Researcher: The target is a bacterial glyoxalase/fosfomycin resistance/dioxygenase domain-containing protein: MKLHHTAICVDEIQSAVDWYKNLLAFDVEYQDETWALLSFENTRVALVLPSQHPPHLAFEHEGASTFGEMRTHRDGKESIYVRDPFGNAIELLKPTDERERG

The starting antibody Fv, with each chain numbered sequentially, is: VH: EVQLVQSGAEVKKPGSSVKVSCKASGYTFTDYAMSWVRQAPGQGLEWMGEILLFYGLSYYAQKFQGRVTITADESTSTAYMELSSLRSEDTAVYYCARVGELSVNLAYWGQGTLVTVSS VL: NFMLTQPHSVSESPGKTVTISCTRSSGSIRVFSVQWYQQRPGSAPTTVIYRGDKRPSGVPDRFSGSIDSSSNSASLTISGLKTEDEADYYCQSFDKILMSHVFGGGTKLTVL

Folding the sequences together gives this model.
Amino acid sequence: MKLHHTAICVDEIQSAVDWYKNLLAFDVEYQDETWALLSFENTRVALVLPSQHPPHLAFEHEGASTFGEMRTHRDGKESIYVRDPFGNAIELLKPTDERERG
Amino acid sequence: EVQLVQSGAEVKKPGSSVKVSCKASGYTFTDYAMSWVRQAPGQGLEWMGEILLFYGLSYYAQKFQGRVTITADESTSTAYMELSSLRSEDTAVYYCARVGELSVNLAYWGQGTLVTVSS
Amino acid sequence: NFMLTQPHSVSESPGKTVTISCTRSSGSIRVFSVQWYQQRPGSAPTTVIYRGDKRPSGVPDRFSGSIDSSSNSASLTISGLKTEDEADYYCQSFDKILMSHVFGGGTKLTVL
């Protein structure tokens, strides 16, 4: 099972991406005005506006669709959110085909 | 054009519940969070909670935790706020408000629903 | 969690300038910058400033917002006051720990 990303809240997406570029090395896998996905060697970090996107952990899960109705994100990925007993948001993603990653 | 149209005024007895509706139009309903804010007569704005519709996750102010439930029906583009165990101090105008695209501001507001709690 | 404190009322003459303050009780005012709302009697609030100093389309440039880190406060400044500016004004910010919005107590602006 793969941890796909962690998501943290920021106030403004582009200025947050710029700030992290001065500190860290990564590729910007996706970005719009409400969230961004930063790709690192072993995982990803999502930067989110909290009024539209909760802070969360995301896992690739073969059985994601068994937890309820899947949602399609603006980037085409399908996932569902659940809450752990402590109130944390957990995203379950459909696994990506490993051959598509190269 | 973004529009939020709320259900009509209600008169309720103490100890009962009220469920206020907010029908949205003019945008993709699930793309934006919906907040609920109330205002008692002559008083300020008080945030009650918010639903992140795309995620199906709700957040509530601590004051209302356990008494407020915020839900939505995507098929009708309608958000709901239900407040239980009503007291006279719950008399207020209740607003739904949609978040803005680029900030945590409440950019679009419904017309308000007066809920009066009296014995 | 934190509180936002505003003066209860302010007044000033038409054509003059007024400033309404919003002071944050704990944590930095810079974290999730302040929004300002105008509310006329019998109406829902409308945004006049977001993200500290930005104006929505249709809001006159005589409305401006600022942040003062040293006093941990935000300010709404209205220049060239008009009688139509008479309203209640609320500041608002966001608590990312509680995932909640926080409003100030509101300021009644009277234009005499």

Modeller: All structures and binding outcomes here are a model's predictions, and none comes from an assay.

Researcher: Take H: and L: as the binder's heavy and light chains, leaving target residues unprefixed. The first trial is H:A33->N in CDR-H1, where alanine grazes S51. What happens?

Modeller: It ranks worse than the start. No reliable pose emerges, so it is only a guess that asparagine is too large or polar here.

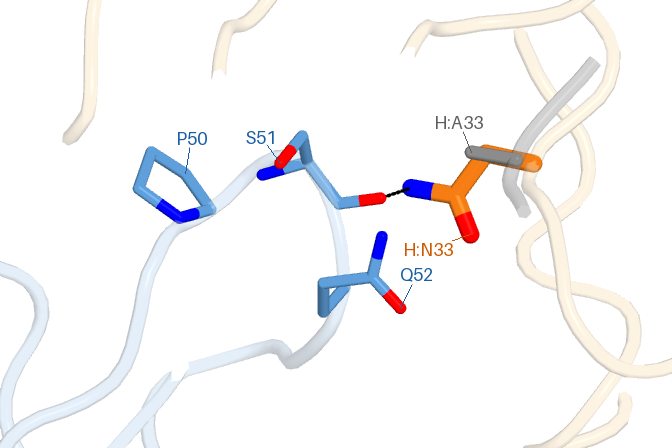
H:A33->N near P50, S51 and Q52, with the old side chain gray, the new one orange and target residues blue. Only one of the repeated predictions is pictured each time, with dashes for its possible hydrogen bonds; the text follows the consensus of the predictions, so the two can differ.

Researcher: And H:V99->Y in CDR-H3? The valine lightly touches S51 and Q52.

Modeller: That is a predicted loss, with the binder's placement uncertain. There may be no room for a ring. The start remains the parent sequence.

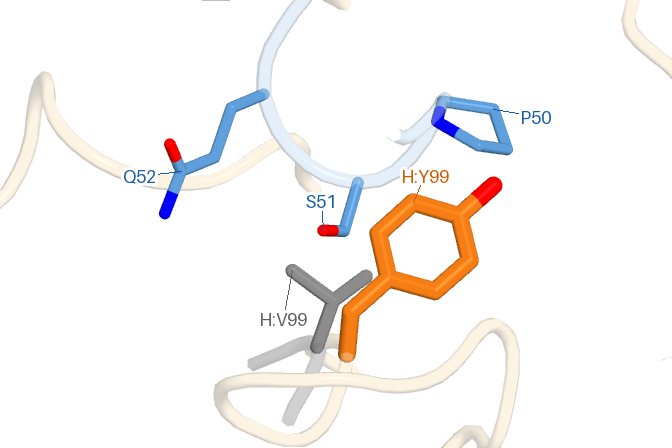
H:V99->Y beside P50, S51 and Q52.

Researcher: Next come H:Y55->M in CDR-H2 and L:R51->Y in CDR-L2. H:Y55 hydrogen-bonds to H53 and lies against H53, P54 and Y81, while L:R51 skims D11 and E12.

Modeller: The ranking hardly moves, so neither is kept. Methionine preserves the packing without the hydrogen bond, and L:Y51 grazes D11. Elsewhere, H:D31 gains a salt bridge with R74 and H:G100 loses its backbone hydrogen bond to Q52. These changes may cancel.

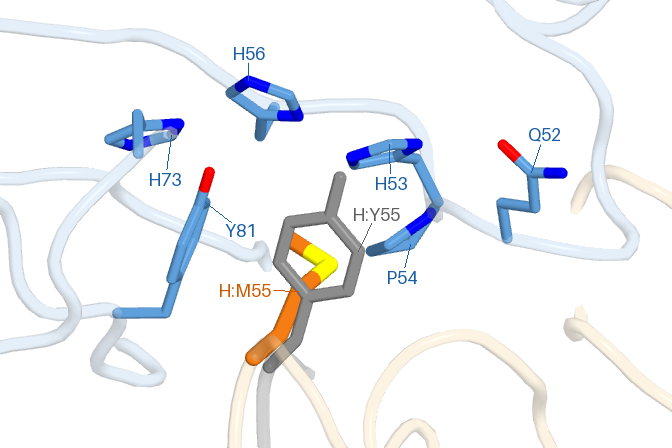
H:Y55->M among H53, P54 and Y81.

Researcher: What about H:L53->P in CDR-H2 with L:F94->H in CDR-L3? The leucine just reaches R71, and the phenylalanine rests on P50.

Modeller: Predicted affinity is lower, and the pose is unresolved. Proline could distort its loop, or histidine could suit P50 poorly, but the pair doesn't tell us which.

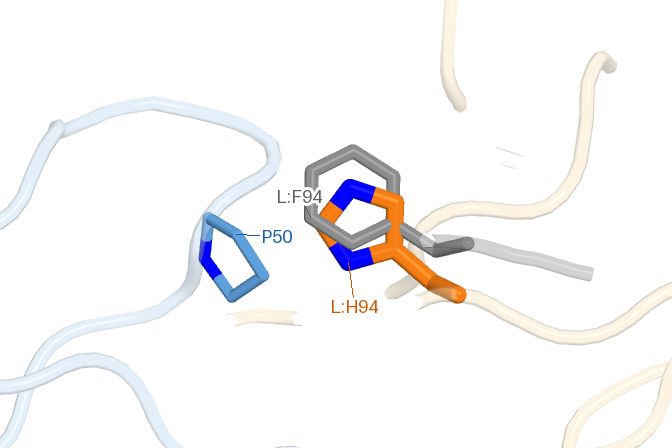
L:F94->H next to P50.

Researcher: H:G100 in CDR-H3 makes a backbone hydrogen bond to Q52, and L:F32 in CDR-L1 brushes D11. How do H:G100->S and L:F32->H fare together?

Modeller: About level with the parent sequence, which stays. Serine loses that bond and only skims S51. Histidine lightly touches D11 and E12, and L:R51 settles against E12, perhaps compensating.

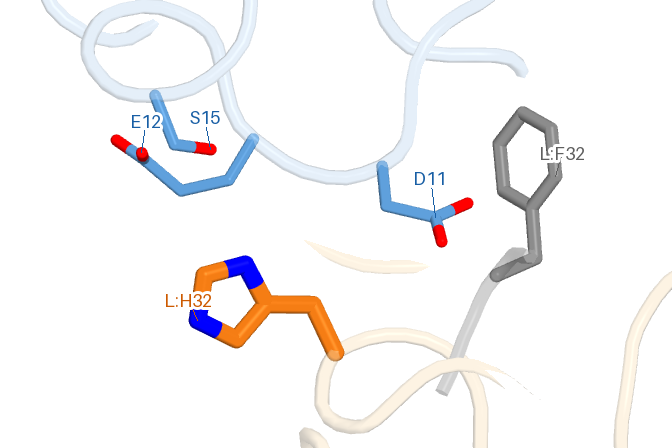
L:F32->H near D11 and E12, with the old binder overlaid on the new pose.

Researcher: Now H:V104->L in CDR-H3 with L:F32->M. The valine sits against P50 and S51, and the phenylalanine has its faint contact with D11.

Modeller: This is a predicted gain, and both mutations enter the parent sequence. Leucine keeps valine's partners, while methionine packs against D11 and P50. L:S33 also gains a hydrogen bond to D11, and L:R51 meets E12. A longer aliphatic side chain and a flexible one may fit more closely around P50, though neither can be credited alone.

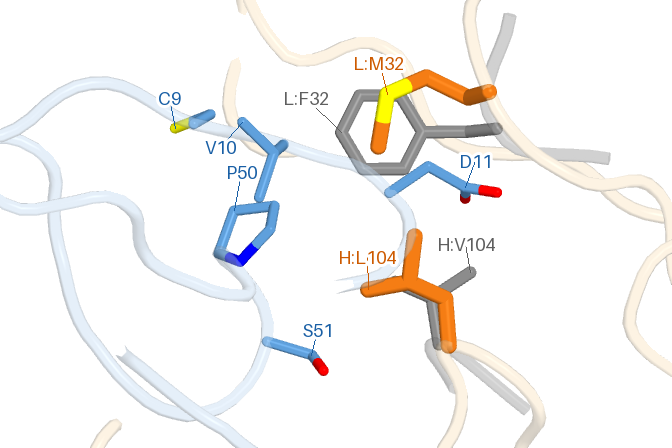
H:V104->L and L:F32->M around D11, P50 and S51.

Researcher: What of H:F54->K with L:F94->D? H:F54 in CDR-H2 lies against R71 and H73, with a backbone hydrogen bond to R71, and L:F94 covers P50.

Modeller: The variant ranks far worse and has no dependable pose. Lysine may be repelled by R71, and aspartate is probably a poor partner for proline's nonpolar ring. Either could be responsible.

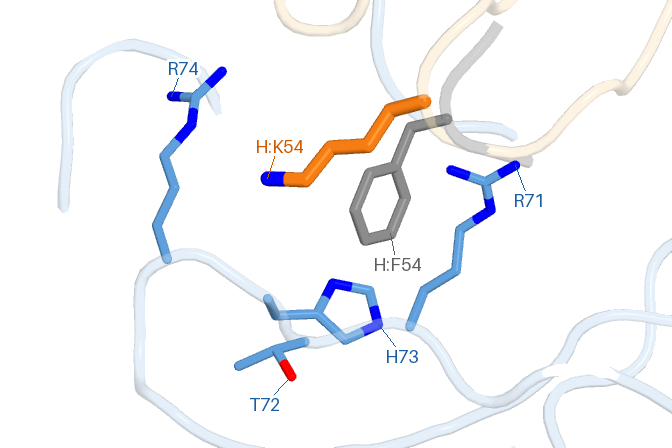
H:F54->K near R71, T72 and H73, overlaid on the earlier design's pose.

Researcher: Consider H:L57->Y and H:S58->E in CDR-H2. The leucine contacts P54 and R83, and the serine has a backbone hydrogen bond to R83.

Modeller: Predicted affinity is essentially unchanged, so both are dropped. Tyrosine spreads over P54, Y81, V82, R83 and A89 and hydrogen-bonds to the V82 backbone, but glutamate loses the bond to R83 and scarcely touches it. One mutation may offset the other, or the extra contacts may add little.

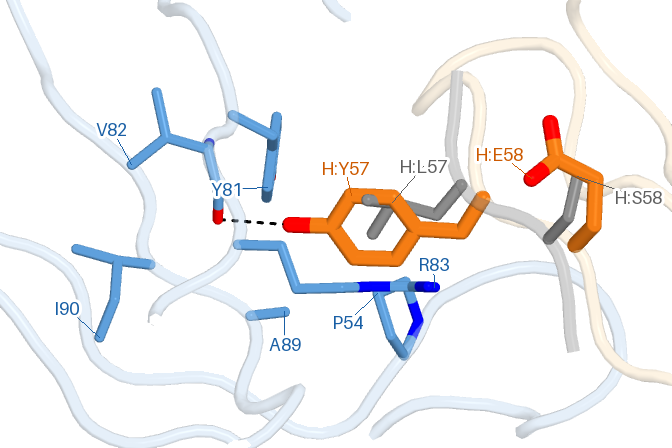
H:L57->Y and H:S58->E by P54, Y81, V82, R83 and A89.

Researcher: And H:L52->T in CDR-H2 with H:V99->T? In the parent sequence both residues pack against S51, and the leucine also against P54.

Modeller: That is expected to be a much weaker binder. Its contacts can't be assigned with confidence. Threonine shortens one side chain and adds polarity to both, which could spoil close nonpolar packing.

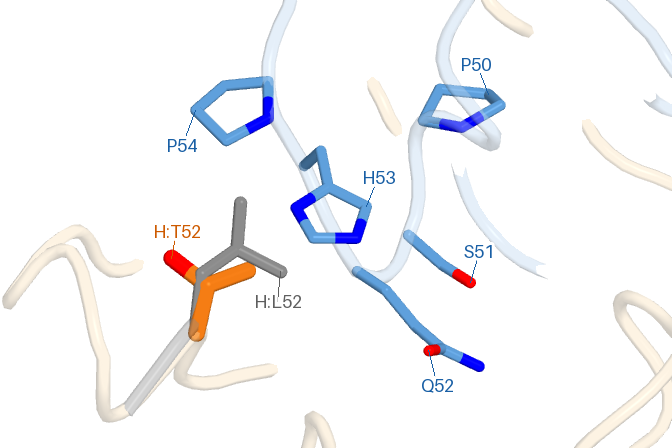
H:L52->T alongside the stretch from P50 to P54.

Researcher: H:D31 in CDR-H1 only brushes Q52. Does H:D31->N matter?

Modeller: It ranks about the same and isn't adopted. Asparagine touches Q52 just as lightly, suggesting that the charge contributes little here.

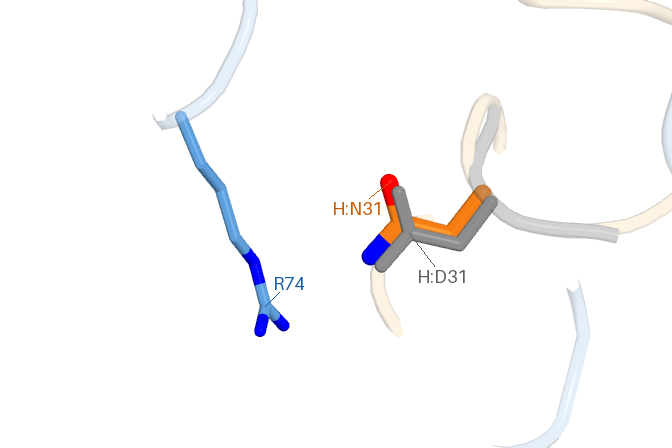
H:D31->N near R74.

Researcher: Suppose that same lightly engaged aspartate takes H:D31->Y, together with L:M32->H, where methionine lies against D11 and P50.

Modeller: The pair is inferior by the score, with no trustworthy pose. Histidine at L:32 appears in an earlier neutral pair, but here it replaces a residue with more packing to lose. The bulky tyrosine could equally be the cause.

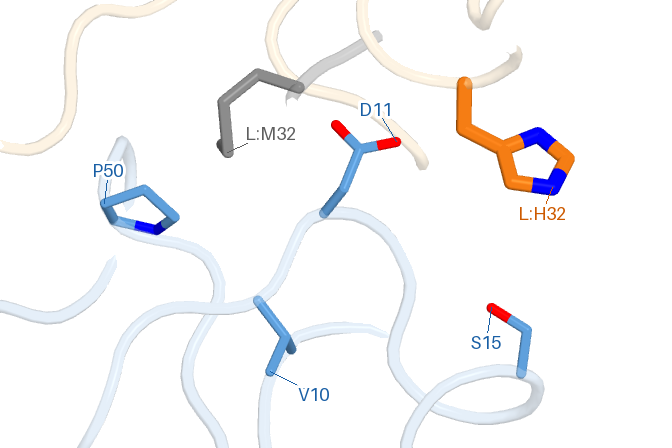
L:M32->H near D11 and P50, overlaid on the earlier design's pose.

Researcher: How about H:L57->Q alone, replacing the leucine against P54 and R83?

Modeller: Predicted affinity is lower, and the placement is uncertain. Since tyrosine is tolerated here in a pair, the position probably prefers a substantial nonpolar surface to a polar amide.

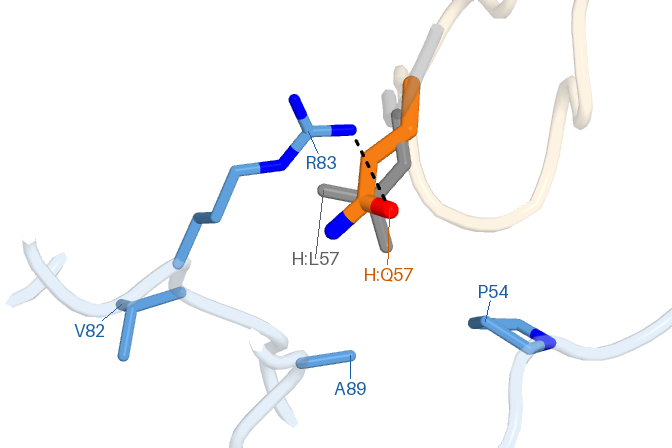
H:L57->Q beside P54, V82, R83 and A89.

Researcher: In CDR-L3, L:F94 rests on P50 and L:K96 on C9. What do L:F94->H and L:K96->M do?

Modeller: They give a predicted loss, without a clear pose. Both pairs containing L:H94 rank worse, which casts suspicion on histidine without isolating it.

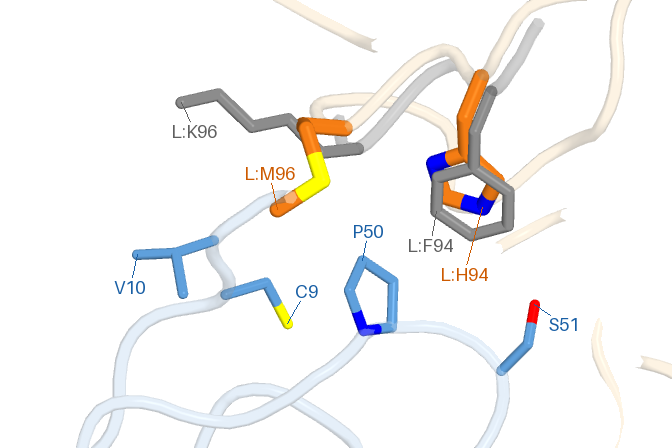
L:K96->M and L:F94->H near C9 and P50.

Researcher: Then take L:F94->E by itself, changing that same ring on P50.

Modeller: The predicted loss is large. No reliable contacts emerge, but the effect belongs to this one mutation. Every polar or charged replacement here appears in a losing variant, consistent with P50 needing a hydrophobic partner.

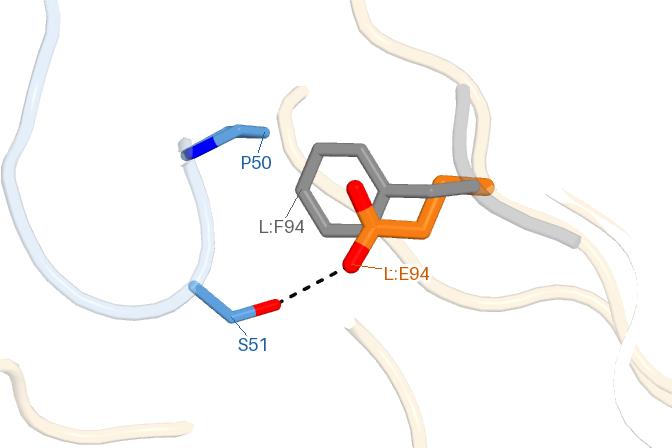
L:F94->E next to P50 and S51.

Researcher: H:E101 in CDR-H3 makes only glancing contact with T34 and Q52. What follows from H:E101->K?

Modeller: It ranks far better and joins the parent sequence. Lysine makes a backbone hydrogen bond to S51 and packs against Q52. H:D31 gains a backbone hydrogen bond to Q52, H:L57 reaches Y81, and L:R51 bonds to the D11 backbone. The H:G100 bond to Q52, the L:S33 bond to D11 and the L:R51 packing on E12 are lost. Reversing the charge may relieve repulsion from nearby E33 and let the loops resettle, although no salt bridge to it is predicted.

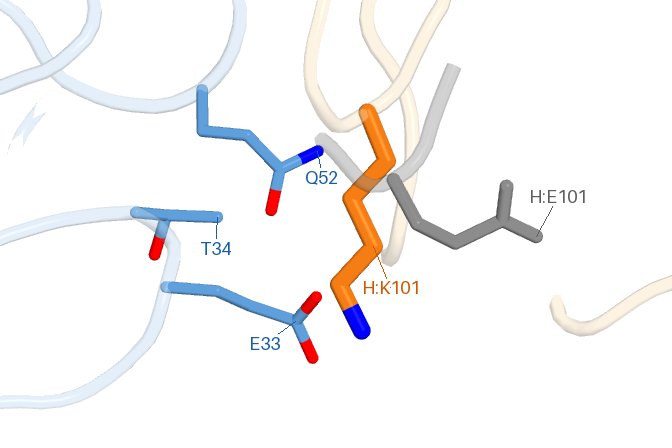
H:E101->K among E33, T34 and Q52.

Researcher: What about H:L53->I with H:F54->Y? The leucine grazes R71, while the phenylalanine lies against R71 and H73 and has its backbone hydrogen bond to R71.

Modeller: The pair is superior by the score, and both are kept. Isoleucine still only grazes R71. Tyrosine retains the bond and packing with R71 and adds a hydrogen bond to the T72 backbone, while packing on H73 is lost from both this position and H:Y55. The new hydroxyl is a plausible explanation, but isoleucine may contribute too.

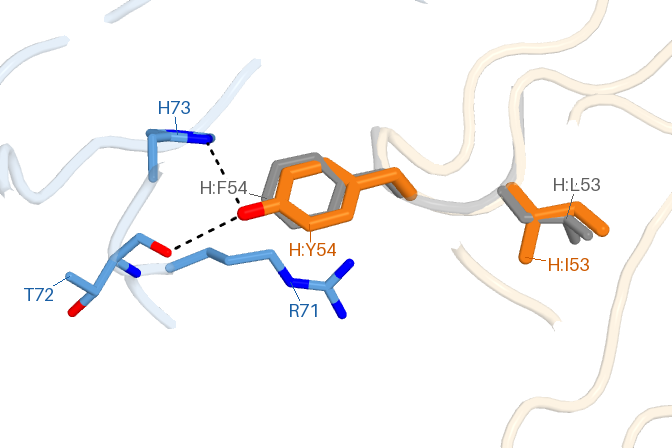
H:F54->Y and H:L53->I by R71, T72 and H73.

Researcher: Which design is best overall?

Modeller: The one carrying H:L53->I, H:F54->Y, H:E101->K, H:V104->L and L:F32->M. It ranks far better than the start and has a confidently predicted interface: VH: EVQLVQSGAEVKKPGSSVKVSCKASGYTFTDYAMSWVRQAPGQGLEWMGEILIYYGLSYYAQKFQGRVTITADESTSTAYMELSSLRSEDTAVYYCARVGKLSLNLAYWGQGTLVTVSS VL: NFMLTQPHSVSESPGKTVTISCTRSSGSIRVMSVQWYQQRPGSAPTTVIYRGDKRPSGVPDRFSGSIDSSSNSASLTISGLKTEDEADYYCQSFDKILMSHVFGGGTKLTVL

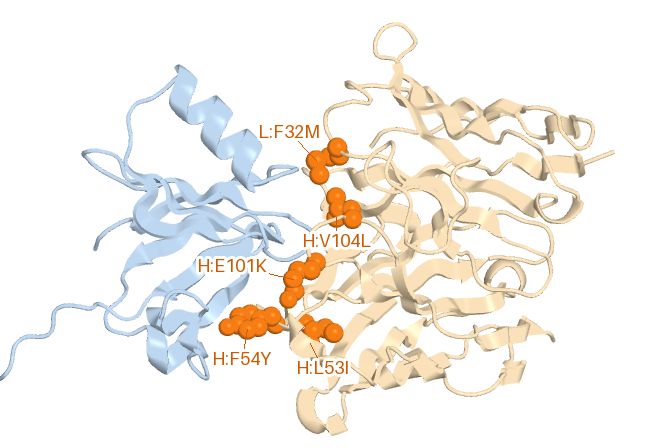
The whole final complex, with the target pale blue, the binder pale orange and side chains that differ from the start as orange spheres.

Researcher: So what does this target want from a binder?

Modeller: The predictions favor hydrophobic cover for the loop from P50 to P55. L:F94, H:L104 and L:M99 meet P50, H:V99 meets S51, and H:L52, H:Y55 and H:L57 meet P54. Single mutations support keeping phenylalanine at L:94 and a largely nonpolar side chain at H:57.

The clearest predicted gain is lysine in place of glutamate at H:101, beside Q52 and near E33. Tyrosine at H:54 against R71 and T72, leucine at H:104 and methionine at L:32 against D11 are also favored, though only as members of pairs. Around them, the modelled salt bridges from H:E74 to R71 and from L:R51 to D11 pair opposite charges.

The predictions argue against acidic residues at L:94, glutamine at H:57, threonines at H:52 and H:99 together, and trading the compact H:A33 or H:V99 for something larger and more polar. Extra contacts alone do not assure higher predicted affinity.